Mutating a minibinder against a carbon starvation induced regulator

The target is the carbon starvation induced regulator from Stappiaceae, possibly a single domain of it.

Target sequence: MTVLEWTTLTLREELLSGELRHGEPLKQDAISSRLGVSRMPVREAIRTLAAEGLVIERPNRKAIVAPLFADDALELFQIRAELECLAVRLSLRGLSSKQREHISRAHEKLVVSPERDYPARHLEFHNALYAGAGPRLKALIEQHIKLAERYLRVERSRLQVTEEDREEHEALLNAAMAGDTELAVEILHPHIAEGGRAIAELFSRKDTDR

Starting binder sequence: MTRKEELLAKYDEAREEFQADGSYETYIRVISALAEIEFIFGEEDPELKQEVWDAMDEAYDEYERRQAEQ

Predicted structure:
């Protein structure tokens, strides 16, 4: 692993975890000193992270950790809903036996998951549903899911897995196993879009910390 | 009231709370309100985009100044 690759991975983890707080300027000299690397890999890592949407570069100004706000969350989850539903339509047409087993096992792991592992198991289950989609679409979905993770971390301190959430995942599994793509989409779309609306409400004037 | 007027009023309120409080929590509400203005209007109004970026930097400088005084 190169110094640049390590620097980029390290900063990405800090951005996704919230250790680098949203809305704050990135102080390149402080980062360089803290990570024990020169300024060049830090600058290049910031450029990469800006291309990923985790950082905003601004001409002649310090880059900032991309802010979190209601309209971004809403748009992001609307895009996710459309992309992921397209992936389900493409994937469920021709699932192999191995792919079906993977989806079922991912659901089993999700059902028994402790809270600390639930986000990873949830992502794993949804990714298993998309396994039959093409690589371009899966890459776009992965990019947008990474951006959504920052919002989900803020929400997670207040979110609890509800019986409704469990019922939706089980219904989605059953639709996938039956090859019922339209039912799977009917379940999945509001599952994602309602999440985005709930998150957007947390960042509205009435629903966020002031 | 227009969408723009609503967002500017939201920013004004956040700014007043930050001026009174000076905490990270009120600072970040200013930044988020400004980001929302840029998100909706920044492409069509480059001058507003620059004003938003200036306001973000001013808020950060004020936040840092207050932290140093404590």

Every structure and every change in binding described here comes from computation, not experiment.

The first candidate carries Glu13Asp in the binder's first helix, predicted to be an affinity-neutral change. The mutation shortens the side chain and keeps its charge, and neither version makes lasting contact with the target. The starting design remains the parent, the best design so far and the basis for the next candidate.

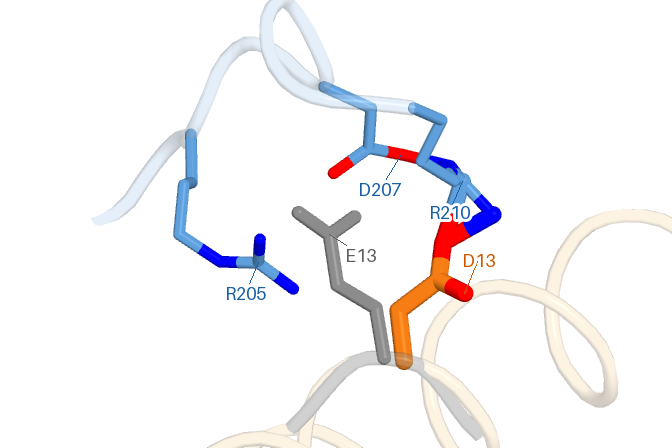
Glu13Asp, with the old side chain in gray, the new one in orange, and target residues Arg205, Asp207 and Arg210 in blue. Only one of the repeated predictions is pictured each time, with dashes for its possible hydrogen bonds; the text counts only contacts that most of the models share.

Ile31Met+Glu64Asp seems, in the predictions, to enhance affinity. In helix 2, the flexible methionine keeps isoleucine's contact with target Gly23 and trades target Pro67 for target Ile64. In helix 3, the shorter aspartate gives up a salt bridge to target Lys27. Binder Tyr27, Trp53 and Met56 also gain contacts with target Gly23, Arg58 and Ile64, respectively. Better packing may outweigh the lost bridge, though neither mutation can be credited alone. This candidate becomes the parent.

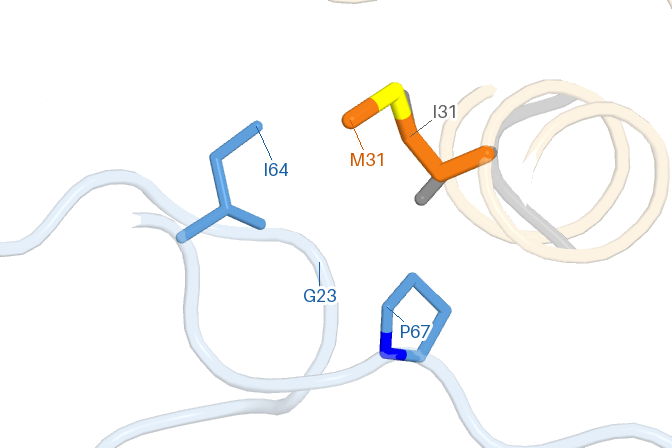
Ile31Met with target Gly23, Ile64 and Pro67.

Judged against the parent, the Ile28Tyr+Ser32Arg candidate's predicted hold is neither firmer nor looser. In helix 2, arginine loses serine's hydrogen bond to the backbone of target Leu68 and lies along target residues 67 to 69. Tyrosine takes over that bond, keeps isoleucine's contact with target His22 and reaches Pro67. The exchange looks roughly even, and neither mutation is kept.

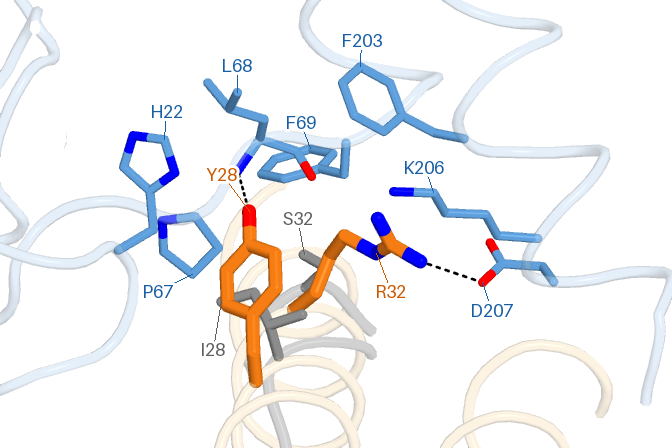
Ile28Tyr+Ser32Arg with target residues including His22, Pro67, Leu68 and Phe69.

In the modelled complex, Gln50Glu is an affinity-neutral change. A hydrogen bond from helix 3 to target Arg61 becomes a salt bridge. Binder Asp54 and Asp57 already pair with that arginine, so further negative charge may add little. Gln50 stays.

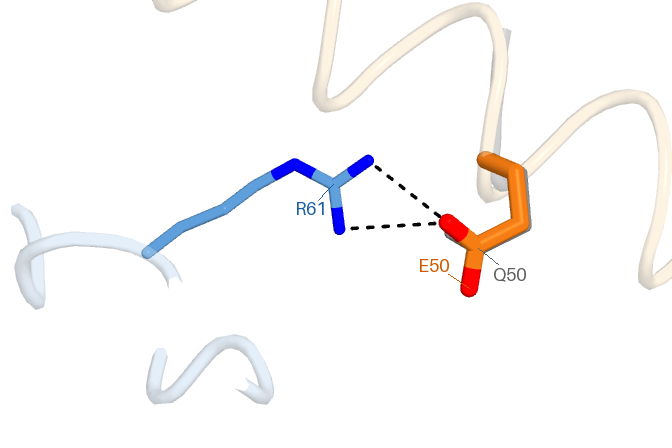
Gln50Glu with target Arg61.

Tyr63Leu seems to diminish predicted affinity. This helix 3 tyrosine hydrogen-bonds to target Arg21, whereas the shorter, nonpolar leucine finds no regular partner. Binder Tyr27 also loses its packing against target Gly23, and new contacts from binder Phe39 apparently do not compensate. The mutation is dropped.

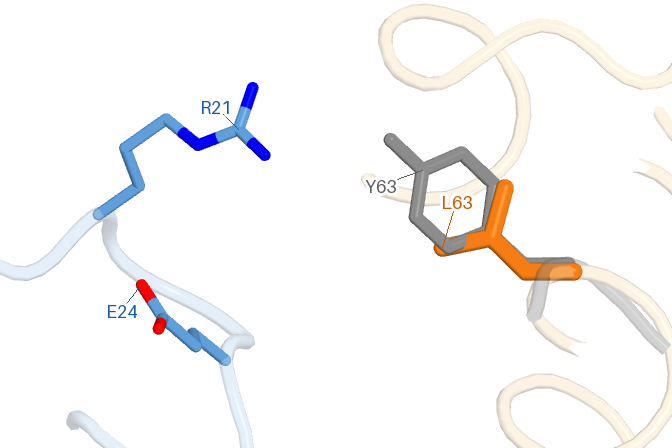
Tyr63Leu with target Arg21 and Glu24.

Compared with the parent, Glu36Leu has a looser predicted hold. The helix 2 glutamate rests against target Phe69 and Asp71, and leucine keeps those contacts while removing a close pairing of negative charges. However, binder Arg3 loses its salt bridge to target Asp71, and binder Phe39 leaves target Phe69. The glutamate may help position its neighbors despite the apparent repulsion, and it is retained.

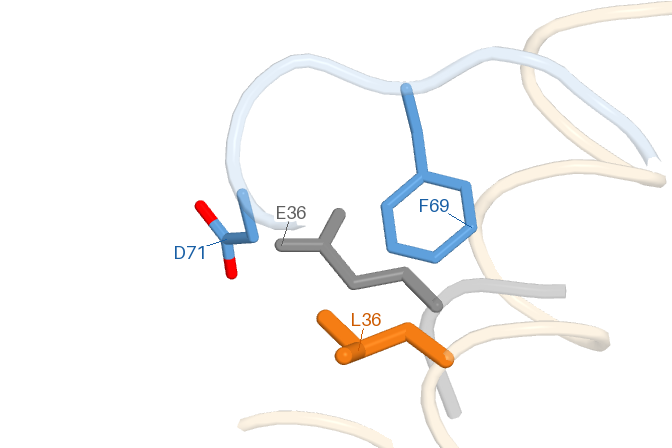
Glu36Leu with target Phe69 and Asp71.

For the binder in complex with the target, Tyr63Trp is computed to be an affinity-reducing change. Like leucine, tryptophan loses the hydrogen bond to target Arg21 and settles against nothing else, although other binder residues gain some packing. A large aromatic ring alone appears unable to replace tyrosine here, so the parent stands.

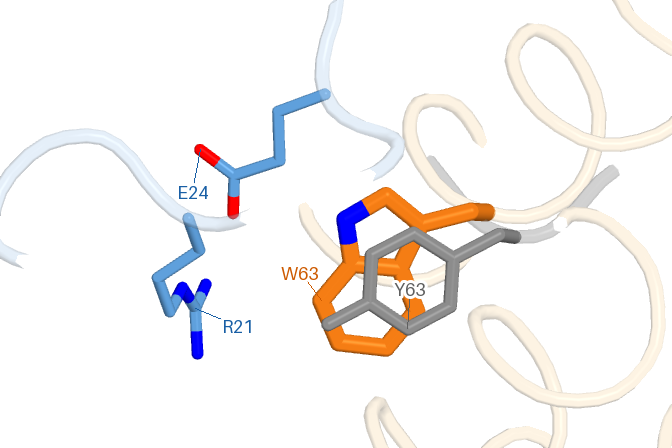
Tyr63Trp with target Arg21 and Glu24.

Tyr27His seems to diminish predicted affinity sharply. From helix 2, tyrosine lies against target Gly23 and hydrogen-bonds to its backbone, which is accessible because glycine has no side chain. Histidine only grazes that residue, and binder Tyr63 also loses its bond to target Arg21. The smaller ring probably lacks the reach to anchor this loop. Tyr27 is kept.

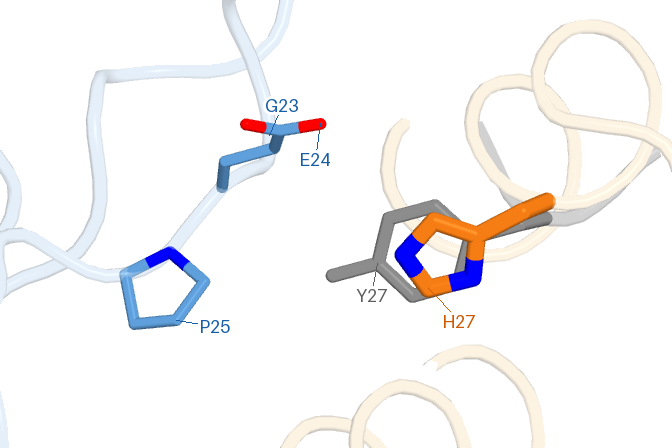
Tyr27His with target Gly23, Glu24 and Pro25.

Set against the parent, the Ile28Ala candidate's modelled hold is firmer. Isoleucine in helix 2 leans on target His22, which alanine scarcely reaches, while binder Tyr24 gains contact with target Glu24. Trimming a branched side chain may let its neighbors settle against the loop. Bulk alone may not be the issue, since tyrosine was tolerated here alongside Ser32Arg. This candidate is the new parent.

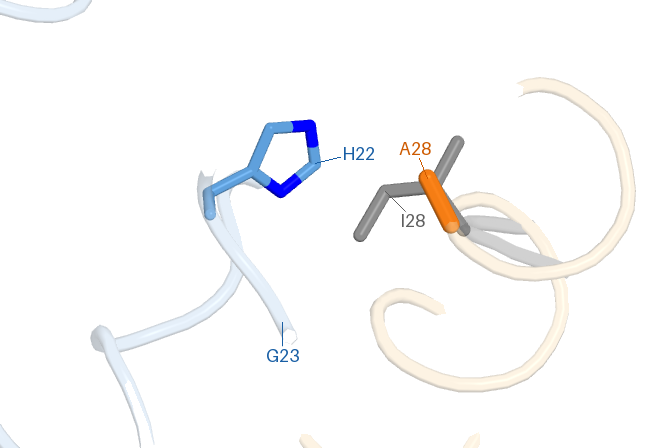
Ile28Ala with target His22 and Gly23.

Glu13Gln+Phe39Tyr is an affinity-neutral change in the computed complex. In the current parent, binder Glu13 forms a salt bridge with target Arg205, whereas glutamine merely brushes target Lys206. In helix 2, tyrosine preserves phenylalanine's contacts with target Phe69 and Asp71 and adds a hydrogen bond to target Glu75. The loss and gain may cancel, or both may be small. Neither mutation is carried forward.

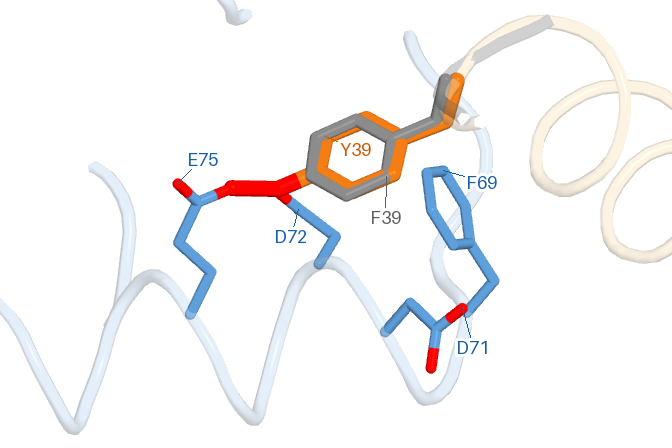
Phe39Tyr with target Phe69, Asp71, Asp72 and Glu75.

Tyr24Phe appears to diminish affinity in the predictions. Removing the hydroxyl from this helix 2 residue costs a hydrogen bond to the backbone of target His22 and the contact with target Glu24, leaving the ring against Arg21 alone. Helix 3 gains contacts with target Lys27 and Lys62, but the hydroxyl seems to matter more. The parent keeps Tyr24.

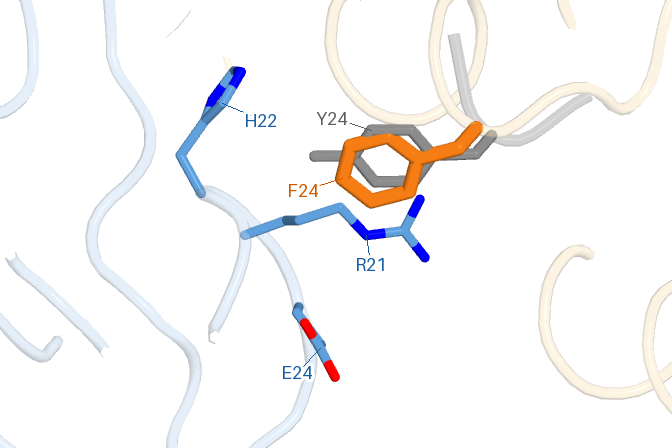
Tyr24Phe with target Arg21, His22 and Glu24.

Relative to the parent, Asp64Leu gives a predicted hold that is neither firmer nor looser. The helix 3 aspartate has only a glancing contact with target Lys27, and leucine has no consistent one, so there is probably little to lose. Asp64 stays.

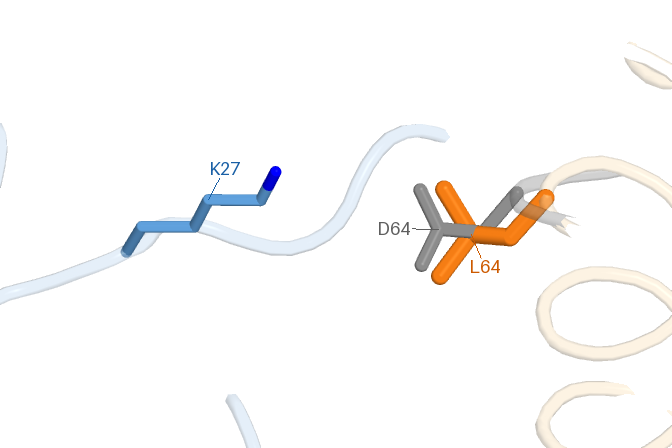
Asp64Leu with target Lys27.

For the modelled complex, Glu13Met+Glu17His is an affinity-neutral change. Methionine gives up the salt bridge to target Arg205, while histidine skims target Thr208 from a position that had no stable partner. This stretch of helix 1 appears to contribute little, and the pair is set aside.

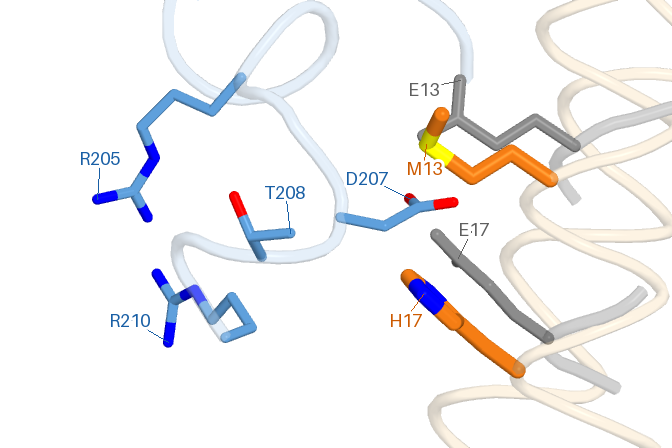
Glu13Met+Glu17His with target Arg205, Asp207, Thr208 and Arg210.

Tyr60Asp seems to diminish computed affinity greatly. The helix 3 tyrosine sits against target Pro25 and hydrogen-bonds to target Lys27. Aspartate still touches Pro25 and forms a salt bridge with target Lys62, and binder Asp64 pairs with Lys27. Yet binder Tyr24, Tyr27 and Met31 lose packing against target Glu24, Gly23 and Pro67, respectively. The ring plausibly helps seat the wider interface in a way that exposed charge pairs cannot. Tyr60 is retained.

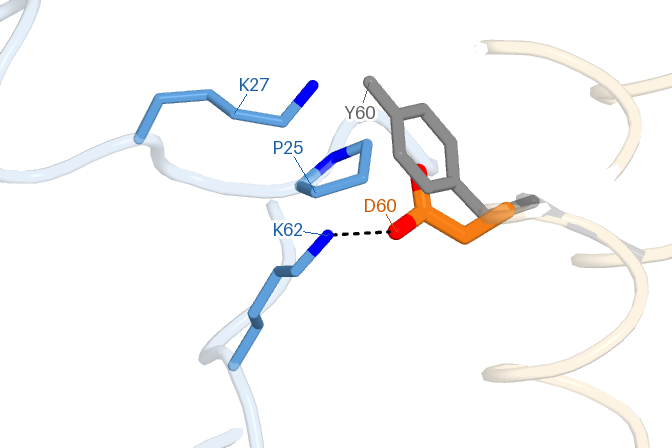
Tyr60Asp with target Pro25, Lys27 and Lys62.

Judged against the parent, the Lys10Arg candidate's expected hold is about the same. Lysine in helix 1 only just reaches target Phe203, and arginine makes no persistent contact. Elsewhere the packing shifts, and binder Tyr60 and Tyr63 lose their hydrogen bonds to target Lys27 and Arg21. Those bonds may therefore not fully explain the value of the two tyrosines. The parent is unchanged.

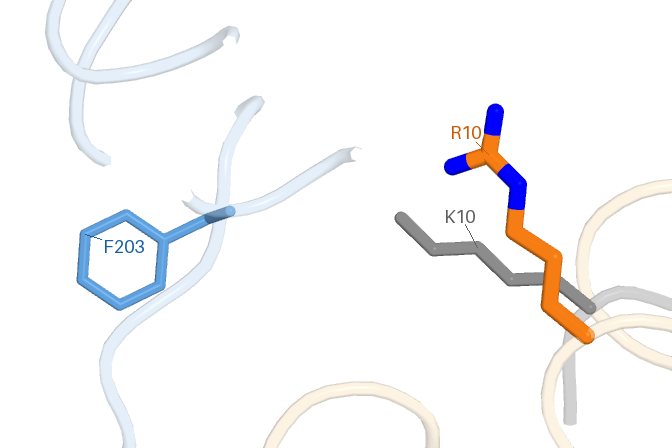
Lys10Arg with target Phe203.

Glu13Arg is predicted to be an affinity-neutral change. Reversing the charge removes the salt bridge to target Arg205 and puts nothing in its place. With the other substitutions here, this suggests that the bridge is dispensable. The mutation is not kept.

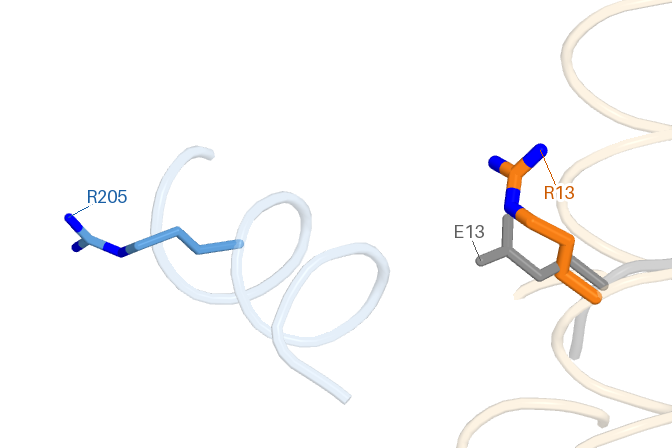
Glu13Arg with target Arg205.

Ile40Asn seems to enhance predicted affinity. In helix 2, isoleucine presents a nonpolar surface to the charged target Asp71, whereas asparagine's amide hydrogen-bonds to it, probably a better chemical match. Binder Phe39 and Tyr60 also gain contacts with target Glu75 and Lys62, respectively, and binder Asp64 forms a salt bridge with target Lys27. The mutation is kept.

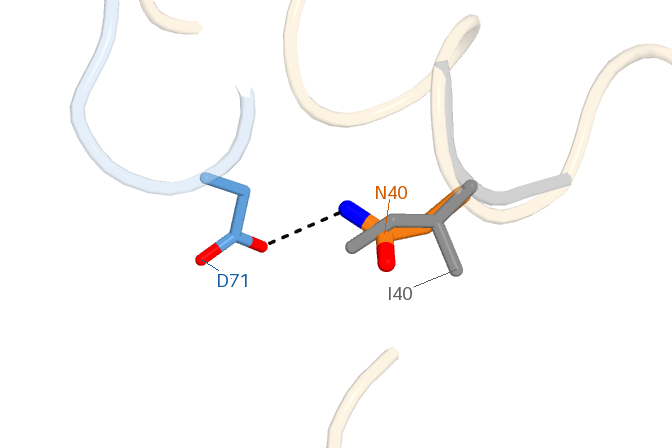
Ile40Asn with target Asp71.

The best design overall is Ile28Ala+Ile31Met+Ile40Asn+Glu64Asp. It is predicted to bind far better than the start, with a confidently modelled interface.

Final binder sequence: MTRKEELLAKYDEAREEFQADGSYETYARVMSALAEIEFNFGEEDPELKQEVWDAMDEAYDEYDRRQAEQ

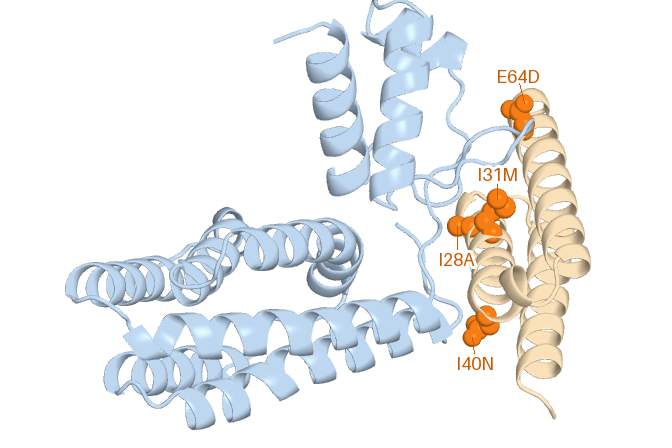
The final complex, with the target in pale blue, the binder in pale orange and the side chains that differ from the start as orange spheres.

The predictions favor a binder that lays helices 2 and 3 across a site made mostly of target loops. Binder positions 24 and 27 favor tyrosines that reach the backbone of target His22 and Gly23. Tyrosine is also preferred at 60, against target Pro25, and at 63, although the contacts explain that less well. Alanine suits position 28, and methionine at 31, tested only together with Glu64Asp, fits among target Gly23, Ile64 and Pro67. Around target Phe69 and Asp71, the favored binder has Glu36, an aromatic ring at 39 and a hydrogen-bonding asparagine at 40. Binder Trp53, Asp54 and Asp57 engage the target's Arg58 to Arg61 loop, though they were never varied.

The predictions argue against replacing the interface tyrosines, above all at 27 and 60, and against nonpolar leucine at 36 or isoleucine at 40, beside target Asp71. They show little benefit from changing positions 10, 13 and 17, or from adding a salt bridge for its own sake.